The starting design was an antibody Fv set against the strands and adjoining loops of a MacB-like periplasmic core domain-containing protein from Bacteria candidate phyla. All structures and binding outcomes here come from computation, with nothing measured. Residues are numbered sequentially along each chain.

Target sequence: MITRISDVSYNTVGFIHDKVIEDASTSQIGFIEGDAVLDLHKNTIGYILFGRIEDMHHDALAYIEGDILYDATHTVIAYLYSERIEDAFHNTVGYVHNQADKSMIAALIIFGFISLI

Starting design: VH: DVQLQESGPSLVKPSQTLSLTCSVTGDSVSSGFWSWIRKFPGNRLEYMGYVMSDGEANYNPSLKSRISITRDTSKNQYYLDLNSVTTEDTATYYCANDELMYWGQGTLVTVSA VL: DIVLTQSPATLSVTPGNSVSLSCRASQSVSYLLHWYQQKSHESPRLLIKFSKYLFSGIPSRFSGSGSGTDFTLSINSVETEDFGMYFCQQDHRGSTTFGGGTKLEIK

This is the structural model for those sequences.
């Protein structure tokens, strides 16, 4: 399965291809292996747990609660719906074209694989 | 697996509204983008538009004054209404999911007096 | 609108031979070019997404390449079930258009 992520003008900002994270040019820029988030060199940069995004030291970077992405201090970063991404002020900033796990979208935001927030 | 099936009349008179239903199984119309496409005699395909989870729709500009795409999440269906049809609207109509990955079997609609 | 021009309009091939189908866009569509097969009395079947990614369940004899304005669908060792119409489709910047098609027929 491949999922395209775009901005509000439908310019592509990235892809999720199974466990591979790709940039807009379809170049591989990251990977998911188990719970681990890896950079393009396969170095672990953090973890995805149900409802939580962690750094390499397992310290919380973000929480996902329902449709809401919070930072480590429980401040709203984004709203993650099935087909769209909103900023903290409910402005639509991008679209998800196909299905994607909210934890995957959150990890793309938190680790900077996409630059919509 | 996602399955889509079109239903509605096969014959519509000019100036009437063409109304079609897409019934979806294996996925929910409450999320994603849900599209209508038509194929004219002569194999020309035209994208008509979509509706998304919040009920917002986007339409081909050539149809914008005549088209409405809506959904009913309780029935897991979405709909095409095309107003003021002419014989030029005779086509096979398809519904399709997001990214046009899965299509219905299509329904031929003839506009004839 | 972005115009997609497919060539050739008709391609005659003996089963077992390989073919390439062309789709040219009037302006860049990046990698947002997709390929469909449609046989008589059937709905379109997605083959290739985003220029080069084979859709689930599609035989590996199908492949795609290209970006920007020039795109190719290749069929290695055509089988009798491959005959029919082939369409390209783009969705760059929310504008969705289809090519006019290439008919693949038995020689």
């Amino acid at each position: 399965m491949i999922t395209r992520i775009s901005d509000v003008s439908y310019n592509t900002v990235g892809f999720i291809h199974d466990k591979v994270i790709e940039d807009a040019s379809t170049s591989q820029i990251g990977f998911i292996e188990g719970d681990a988030v890896l950079d393009l060199h396969k170095n672990t940069i953090g973890y995805i747990l149900f409802g939580r995004i962690e750094d390499m030291h397992h310290d919380a970077l973000a929480y996902i609660e329902g449709d809401i992405l919070y930072d480590a201090t429980h401040t709203v970063i984004a709203y993650l719906y099935s087909e769209r991404i909103e900023d903290a002020f409910h402005n639509t900033v991008g679209y998800v074209h196909n299905q994607a796990d909210k934890s995957m979208i959150a990890a793309l935001i938190i680790f900077g694989f996409i630059s919509l927030i | 697996d996602v399955q889509l099936q079109e239903s509605g009349p096969s014959l519509v008179k000019p100036s009437q509204t063409l109304s079609l239903t897409c019934s979806v199984t294996g996925d929910s119309v409450s999320s994603g983008f849900w599209s209508w496409i038509r194929k004219f005699p002569g194999n020309r395909l035209e994208y008509m538009g979509y509706v998304m989870s919040d009920g917002e729709a986007n339409y081909n500009p050539s149809l914008k004054s005549r088209i409405s795409i809506t959904r009913d999440t309780s029935k897991n269906q979405y709909y095409l209404d095309l107003n003021s049809v002419t014989t030029e609207d005779t086509a096979t109509y398809y519904c399709a999911n997001d990214e046009l990955m899965y299509w219905g079997q299509g329904t031929l609609v003839t506009v004839s007096a | 609108d972005i115009v997609l021009t497919q060539s050739p309009a008709t391609l005659s091939v003996t089963p077992g031979n390989s073919v390439s189908l062309s789709c040219r866009a009037s302006q860049s569509v990046s990698y947002l070019l997709h390929w469909y097969q449609q046989k008589s009395h059937e709905s379109p079947r997605l083959l290739i997404k985003f220029s080069k990614y084979l859709f689930s369940g599609i035989p590996s004899r199908f492949s795609g390449s290209g970006s920007g304005t020039d795109f190719t669908l290749s069929i290695n060792s055509v089988e009798t079930e491959d005959f029919g119409m082939y369409f390209c489709q783009q969705d760059h910047r929310g504008s969705t258009t289809f090519g006019g098609g290439t008919k693949l027929e038995i020689k």

Heavy Phe33 lay against target Glu83, Tyr95 and His97, while CDR-H3 met target His97 and Asn98. Light Phe50 and Tyr53 covered a strand surface formed by target Ile2, Phe15 and His17. Between these patches, target Arg4 made salt bridges with heavy Glu99 and light Asp91.

The first variant, heavy S31N with light Y31L, was a predicted gain for binding. In CDR-H1, Ser31 had only grazed target Ser82 and Glu83; the longer Asn31 settled against Ser82, which also gained a hydrogen bond to the heavy Gly32 backbone. In CDR-L1, Leu31 kept the tyrosine's contact with target Ser25 but gave up Thr26. The salt bridges to target Arg4 also dropped out, so the contacts explain the gain only partly. Both mutations were carried forward as the incumbent, the best design so far.

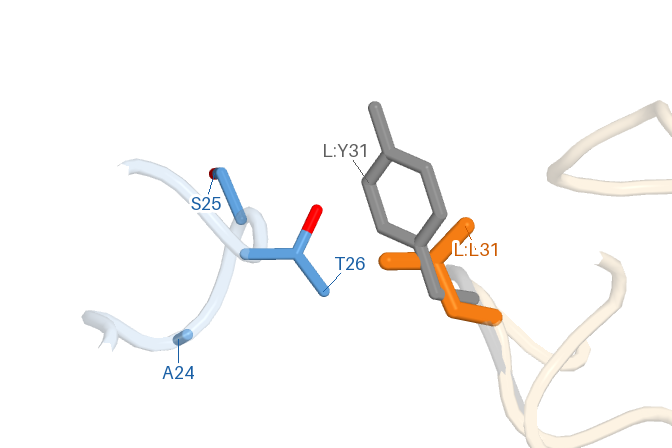
Light Y31L beside target Ala24, Ser25 and Thr26, with the old side chain gray, the new one orange and target residues blue. These views use one predicted model apiece and draw its polar contacts as dashes; some don't hold up in repeat predictions, and the text doesn't count them.

Light L31K/L32Y/H92G yielded a far looser binder in prediction, with no reliable placement on the target. Leu31 had rested on target Ser25 and Leu32 on target Arg4, while His92 had no lasting contact. A positive lysine and a bulky tyrosine near the arginine may have fitted poorly, though the glycine could also have loosened CDR-L3. The incumbent stayed.

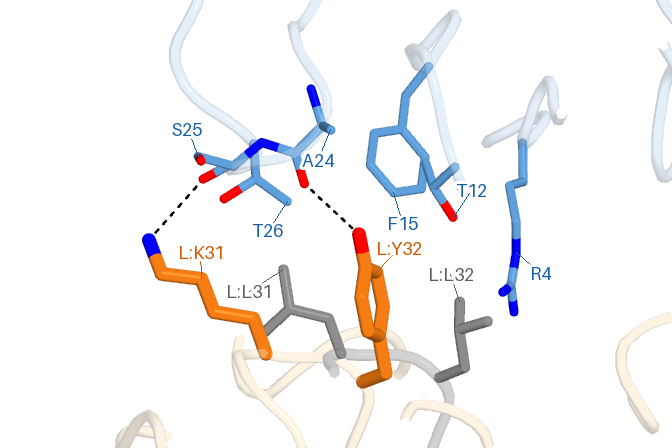
Light L32Y and L31K with target Arg4, Phe15 and the Ala24 to Thr26 loop.

Heavy M52R/M101D with light L32D came out as a computed gain. Heavy Met52 in CDR-H2, by then touching target Glu83, gave way to an arginine that lay against target Tyr95 and hydrogen-bonded to it. Heavy Asp101 turned simple contact with target Asn98 into a hydrogen bond, and light Asp32 formed a salt bridge with target Arg4. Heavy Phe33 and Asp98 also engaged target His97. Giving polar target groups polar partners plausibly helped, although no mutation was isolated. All three were kept.

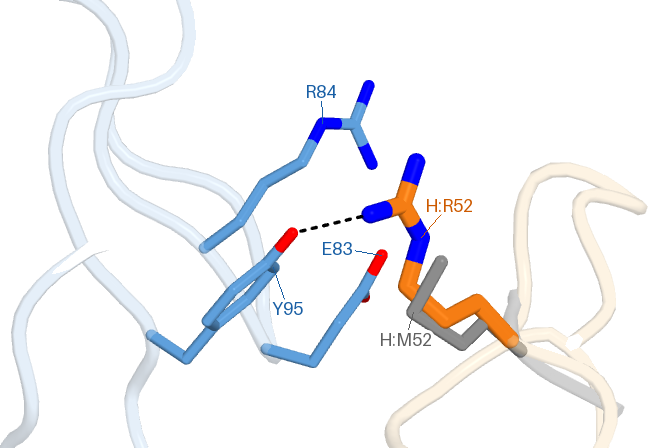
Heavy M52R near target Glu83, Arg84 and Tyr95.

Judged against the incumbent, heavy D27I/D98Y with light Y53F conferred greatly diminished predicted binding, and no convincing complex emerged. Heavy Asp27 had hydrogen-bonded to target Gln99, heavy Asp98 to target His97 and the Asn98 backbone, and light Tyr53 to target Glu22. Each mutation removed the polar group responsible, so any could have contributed. The variant was dropped.

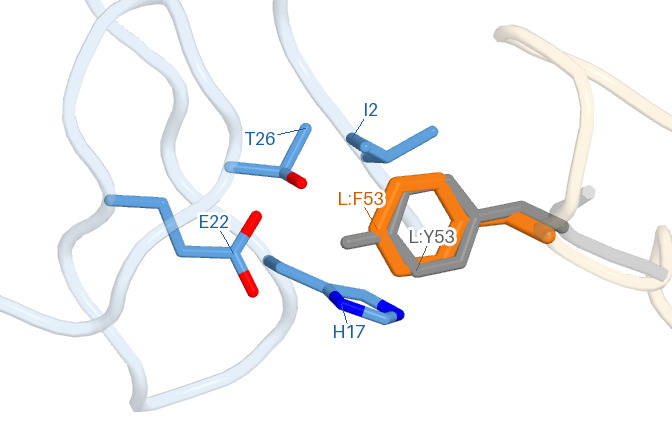
Light Y53F among target Ile2, His17, Glu22 and Thr26.

Heavy N31E with light K52L was a large predicted loss, again without a dependable pose. Heavy Asn31 had sat on target Ser82, and a glutamate there might be repelled by neighboring target Glu83. Light Lys52 in CDR-L2 had lain along target Thr26 and made a hydrogen bond that a leucine side chain cannot supply. Neither mutation was kept.

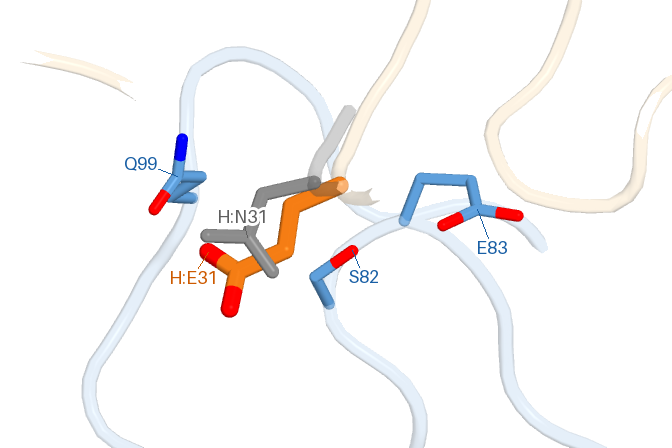
Heavy N31E laid onto the earlier design's pose, with target Ser82, Glu83 and Gln99.

Heavy N97R/D98G with light L31S gave a much looser modelled binder. Heavy residue 97 only brushed target Asn98 before and after, and light residue 31 stayed at the fringe of the target's Ser25 loop. Heavy Gly98, however, lost the aspartate's hold on target His97 and Asn98, and the hydrogen bonds from heavy Asp27 and Asp101 disappeared too. A disrupted polar network around CDR-H3 seemed the likeliest cause, and the incumbent stood.

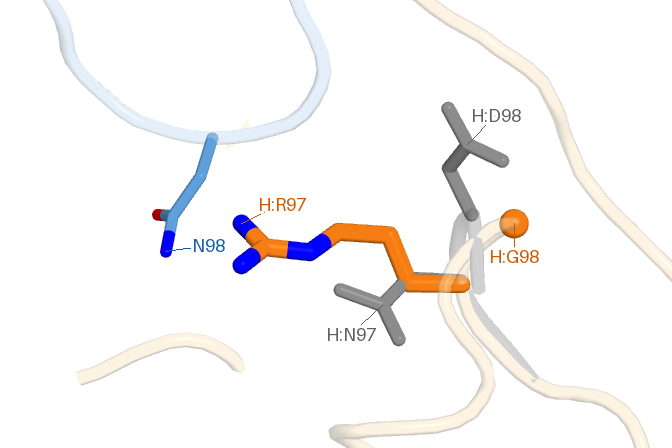
Heavy D98G and N97R near target Asn98, with the old binder laid onto the new pose.

Heavy F33I/E99W was, by the predictions, a heavy loss and left the binding pose uncertain. Phe33 had spread its ring across target Glu83, Tyr95 and His97, a surface that branched isoleucine would probably cover less well. Glu99 had touched target His97 and regained its salt bridge to target Arg4, whereas tryptophan offered bulk and no charge. Both mutations were discarded.

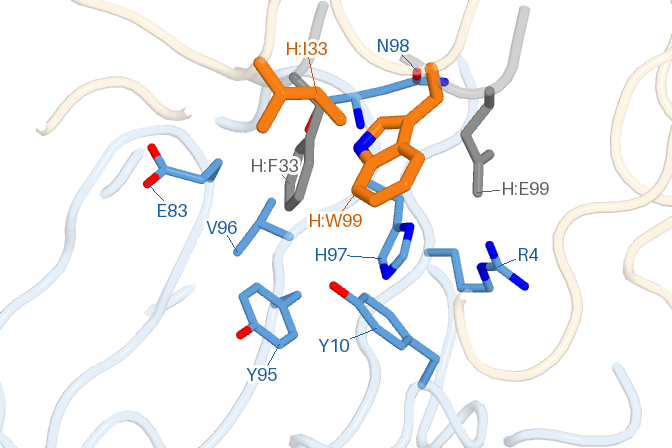
Heavy E99W and F33I with target Arg4, Glu83, Tyr95 and His97.

Relative to the incumbent, heavy D27S with light Y53A sharply diminished predicted binding, and the Fv found no credible position. Heavy Ser27 lacked the reach and charge of the aspartate that had bonded to target Gln99. Light Ala53 removed both the ring that covered target Ile2, His17 and Thr26 and the hydroxyl that met target Glu22. The variant was set aside.

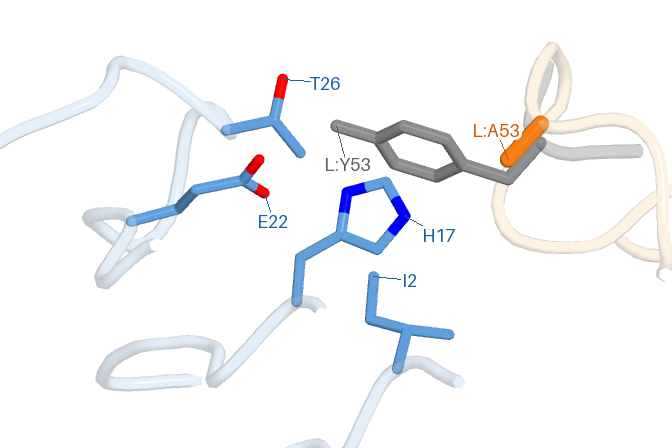
Light Y53A laid onto the earlier design's pose, with target Ile2, His17, Glu22 and Thr26.

Light L31F alone was a predicted gain. Leu31 had been only skimming target Ala24, Ser25 and Thr26, whereas phenylalanine lay against Ser25 and Thr26, suggesting that a broad ring suited this loop. Elsewhere, heavy Glu99 gained a hydrogen bond to target Asn98 and heavy Asp27 lost its bond to target Gln99. This variant became the incumbent.

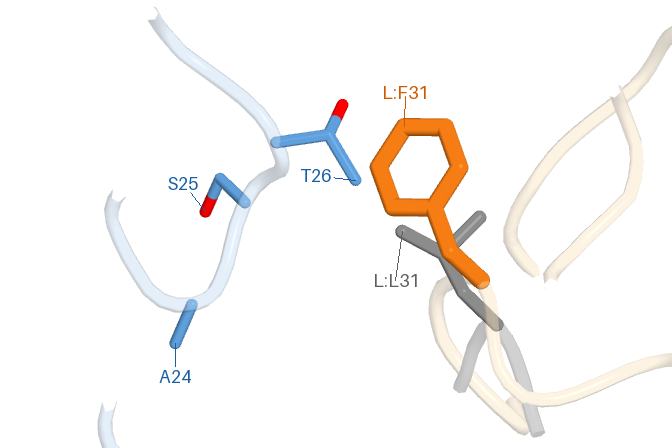
Light L31F beside target Ala24, Ser25 and Thr26.

Light S30N/T96V yielded a binder predicted to be about equivalent to the incumbent. Neither position, in CDR-L1 and CDR-L3 respectively, held a contact with the target before or after. The pair was not adopted.

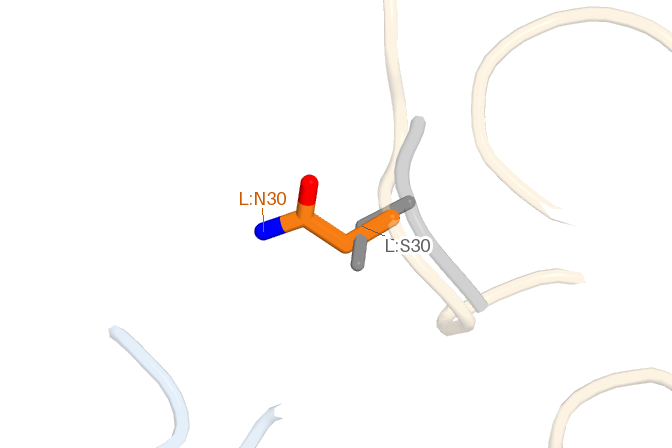
Light S30N, with no target residue close enough to draw.

Light S30N by itself was a non-event for computed binding. Asparagine, like serine, stayed clear of the target. New contacts from light Lys49 to target Ile2 and from light Arg93 to target Asn11 brought no evident benefit, and the incumbent remained.

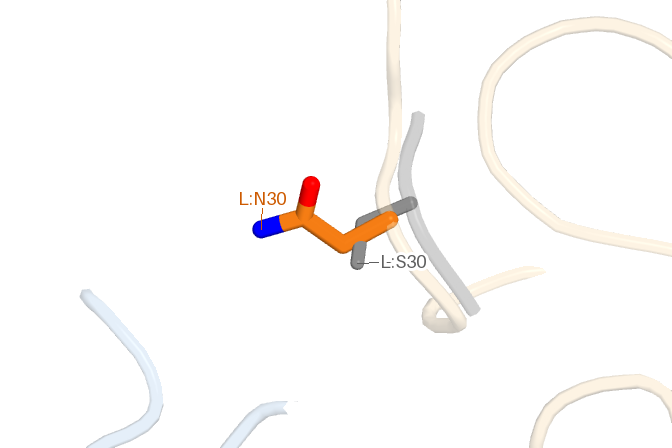
Light S30N as a single mutation, with no target residue near enough to show.

Compared with the incumbent, light T96V alone conferred essentially no change in predicted binding. It swapped a hydroxyl for a methyl at a position that did not engage the target, and was not taken up at this point.

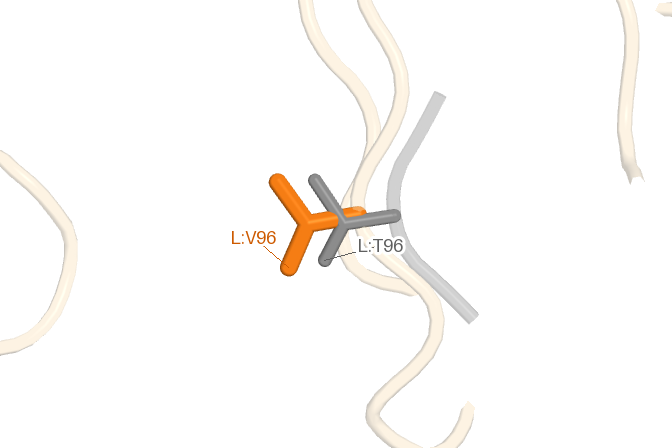
Light T96V, with no target residue within drawing range.

Heavy R52F with light R93S/T96V was a modelled gain. Heavy Phe52 gave up the arginine's hydrogen bond to target Tyr95 but spread over Glu83, Arg84 and Tyr95. It may have covered this patch better while removing a positive charge from beside target Arg84. Light Ser93 preserved the hydrogen bond to target Asn11 with a much smaller side chain. Light Val96 still touched nothing on the target and had been neutral alone, so the benefit probably came from one or both of the others. All three were carried forward.

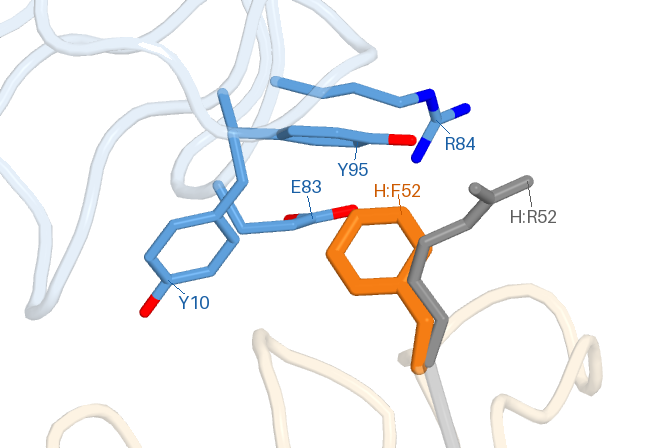
Heavy R52F among target Tyr10, Glu83, Arg84 and Tyr95.

Light F31Y produced a binder computed to be on a par with the incumbent. The restored tyrosine lay on target Ser25 and Thr26 just as phenylalanine had, so the hydroxyl apparently added little. Phe31 was retained.

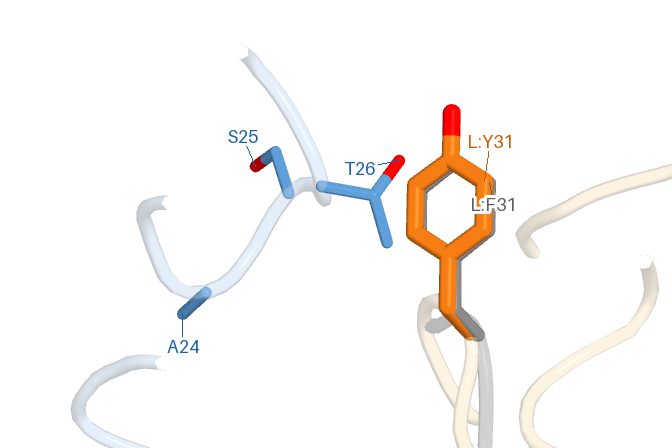
Light F31Y next to target Ala24, Ser25 and Thr26.

Heavy D27S on its own made little difference to expected binding, and Asp27 stayed. Neither side chain had a persistent target contact. This pointed to light Y53A as the likelier cause of the earlier loss, with the caveat that Asp27 had then still been bonded to target Gln99.

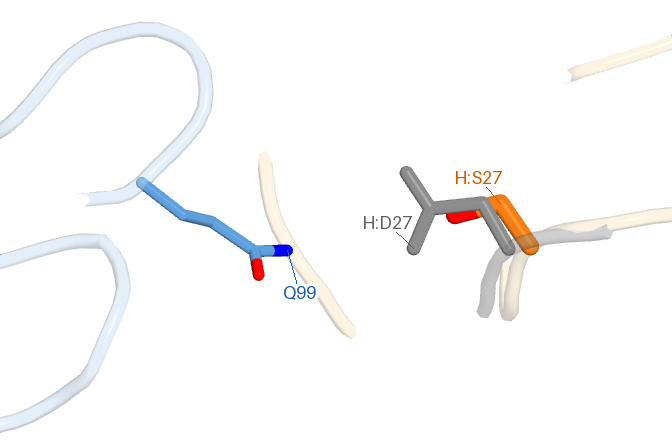
Heavy D27S near target Gln99.

Set against the incumbent, heavy F52Y left predicted binding about unchanged. Tyr52 remained on target Tyr95 and hydrogen-bonded to target Glu83, but no longer lay against Glu83 or Arg84, and heavy Ser53 lost its own bond to Glu83. The heavy Asp98 backbone gained a bond to target Asn98. These exchanges may have cancelled out, and Phe52 was kept.

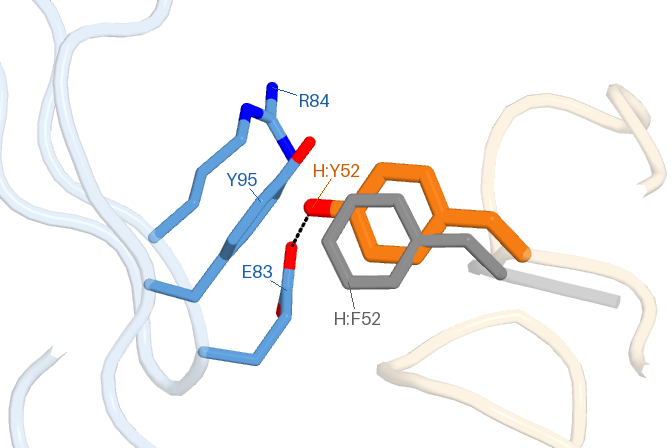
Heavy F52Y with target Glu83, Arg84 and Tyr95.

The best design overall carried heavy S31N/M52F/M101D and light Y31F/L32D/R93S/T96V relative to the start. It was predicted to bind far better than the starting Fv, with a confidently modelled interface.

Final design: VH: DVQLQESGPSLVKPSQTLSLTCSVTGDSVSNGFWSWIRKFPGNRLEYMGYVFSDGEANYNPSLKSRISITRDTSKNQYYLDLNSVTTEDTATYYCANDELDYWGQGTLVTVSA VL: DIVLTQSPATLSVTPGNSVSLSCRASQSVSFDLHWYQQKSHESPRLLIKFSKYLFSGIPSRFSGSGSGTDFTLSINSVETEDFGMYFCQQDHSGSVTFGGGTKLEIK

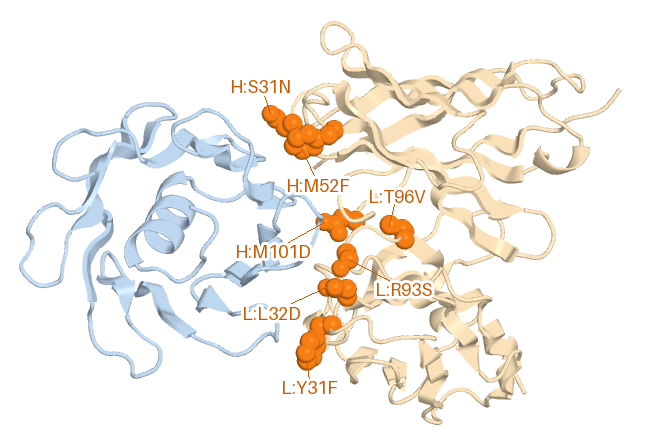
The whole final complex, with the target pale blue, the binder pale orange and side chains that differ from the start shown as orange spheres.

The predictions favored acidic side chains around target Arg4, supplied by light Asp32, light Asp91 and heavy Glu99, and aspartates at heavy 98 and 101 to hydrogen-bond with target His97 and Asn98. Around this polar center they favored aromatic rings: heavy Phe33 on target Tyr95 and His97, light Phe50 on target Ile2 and Phe15, and light Tyr53 on target Ile2 and His17 with its hydroxyl reaching Glu22. Phenylalanine and tyrosine served about equally at heavy 52, over target Tyr95, and at light 31, on target Ser25 and Thr26. At the edges, heavy Ser53, light Lys52 and light Ser93 provided hydrogen bonds to target Glu83, Thr26 and Asn11, respectively.

The changes to avoid, on evidence from combined mutations only, were removing the acids at heavy 98 and 99, replacing heavy Phe33, light Lys52 or light Tyr53 with nonpolar side chains, putting an acid at heavy 31, and bringing bulk or positive charge near target Arg4. The substitutions tried singly at light 30, light 96 and heavy 27, which lacked steady target contacts, offered no predicted advantage.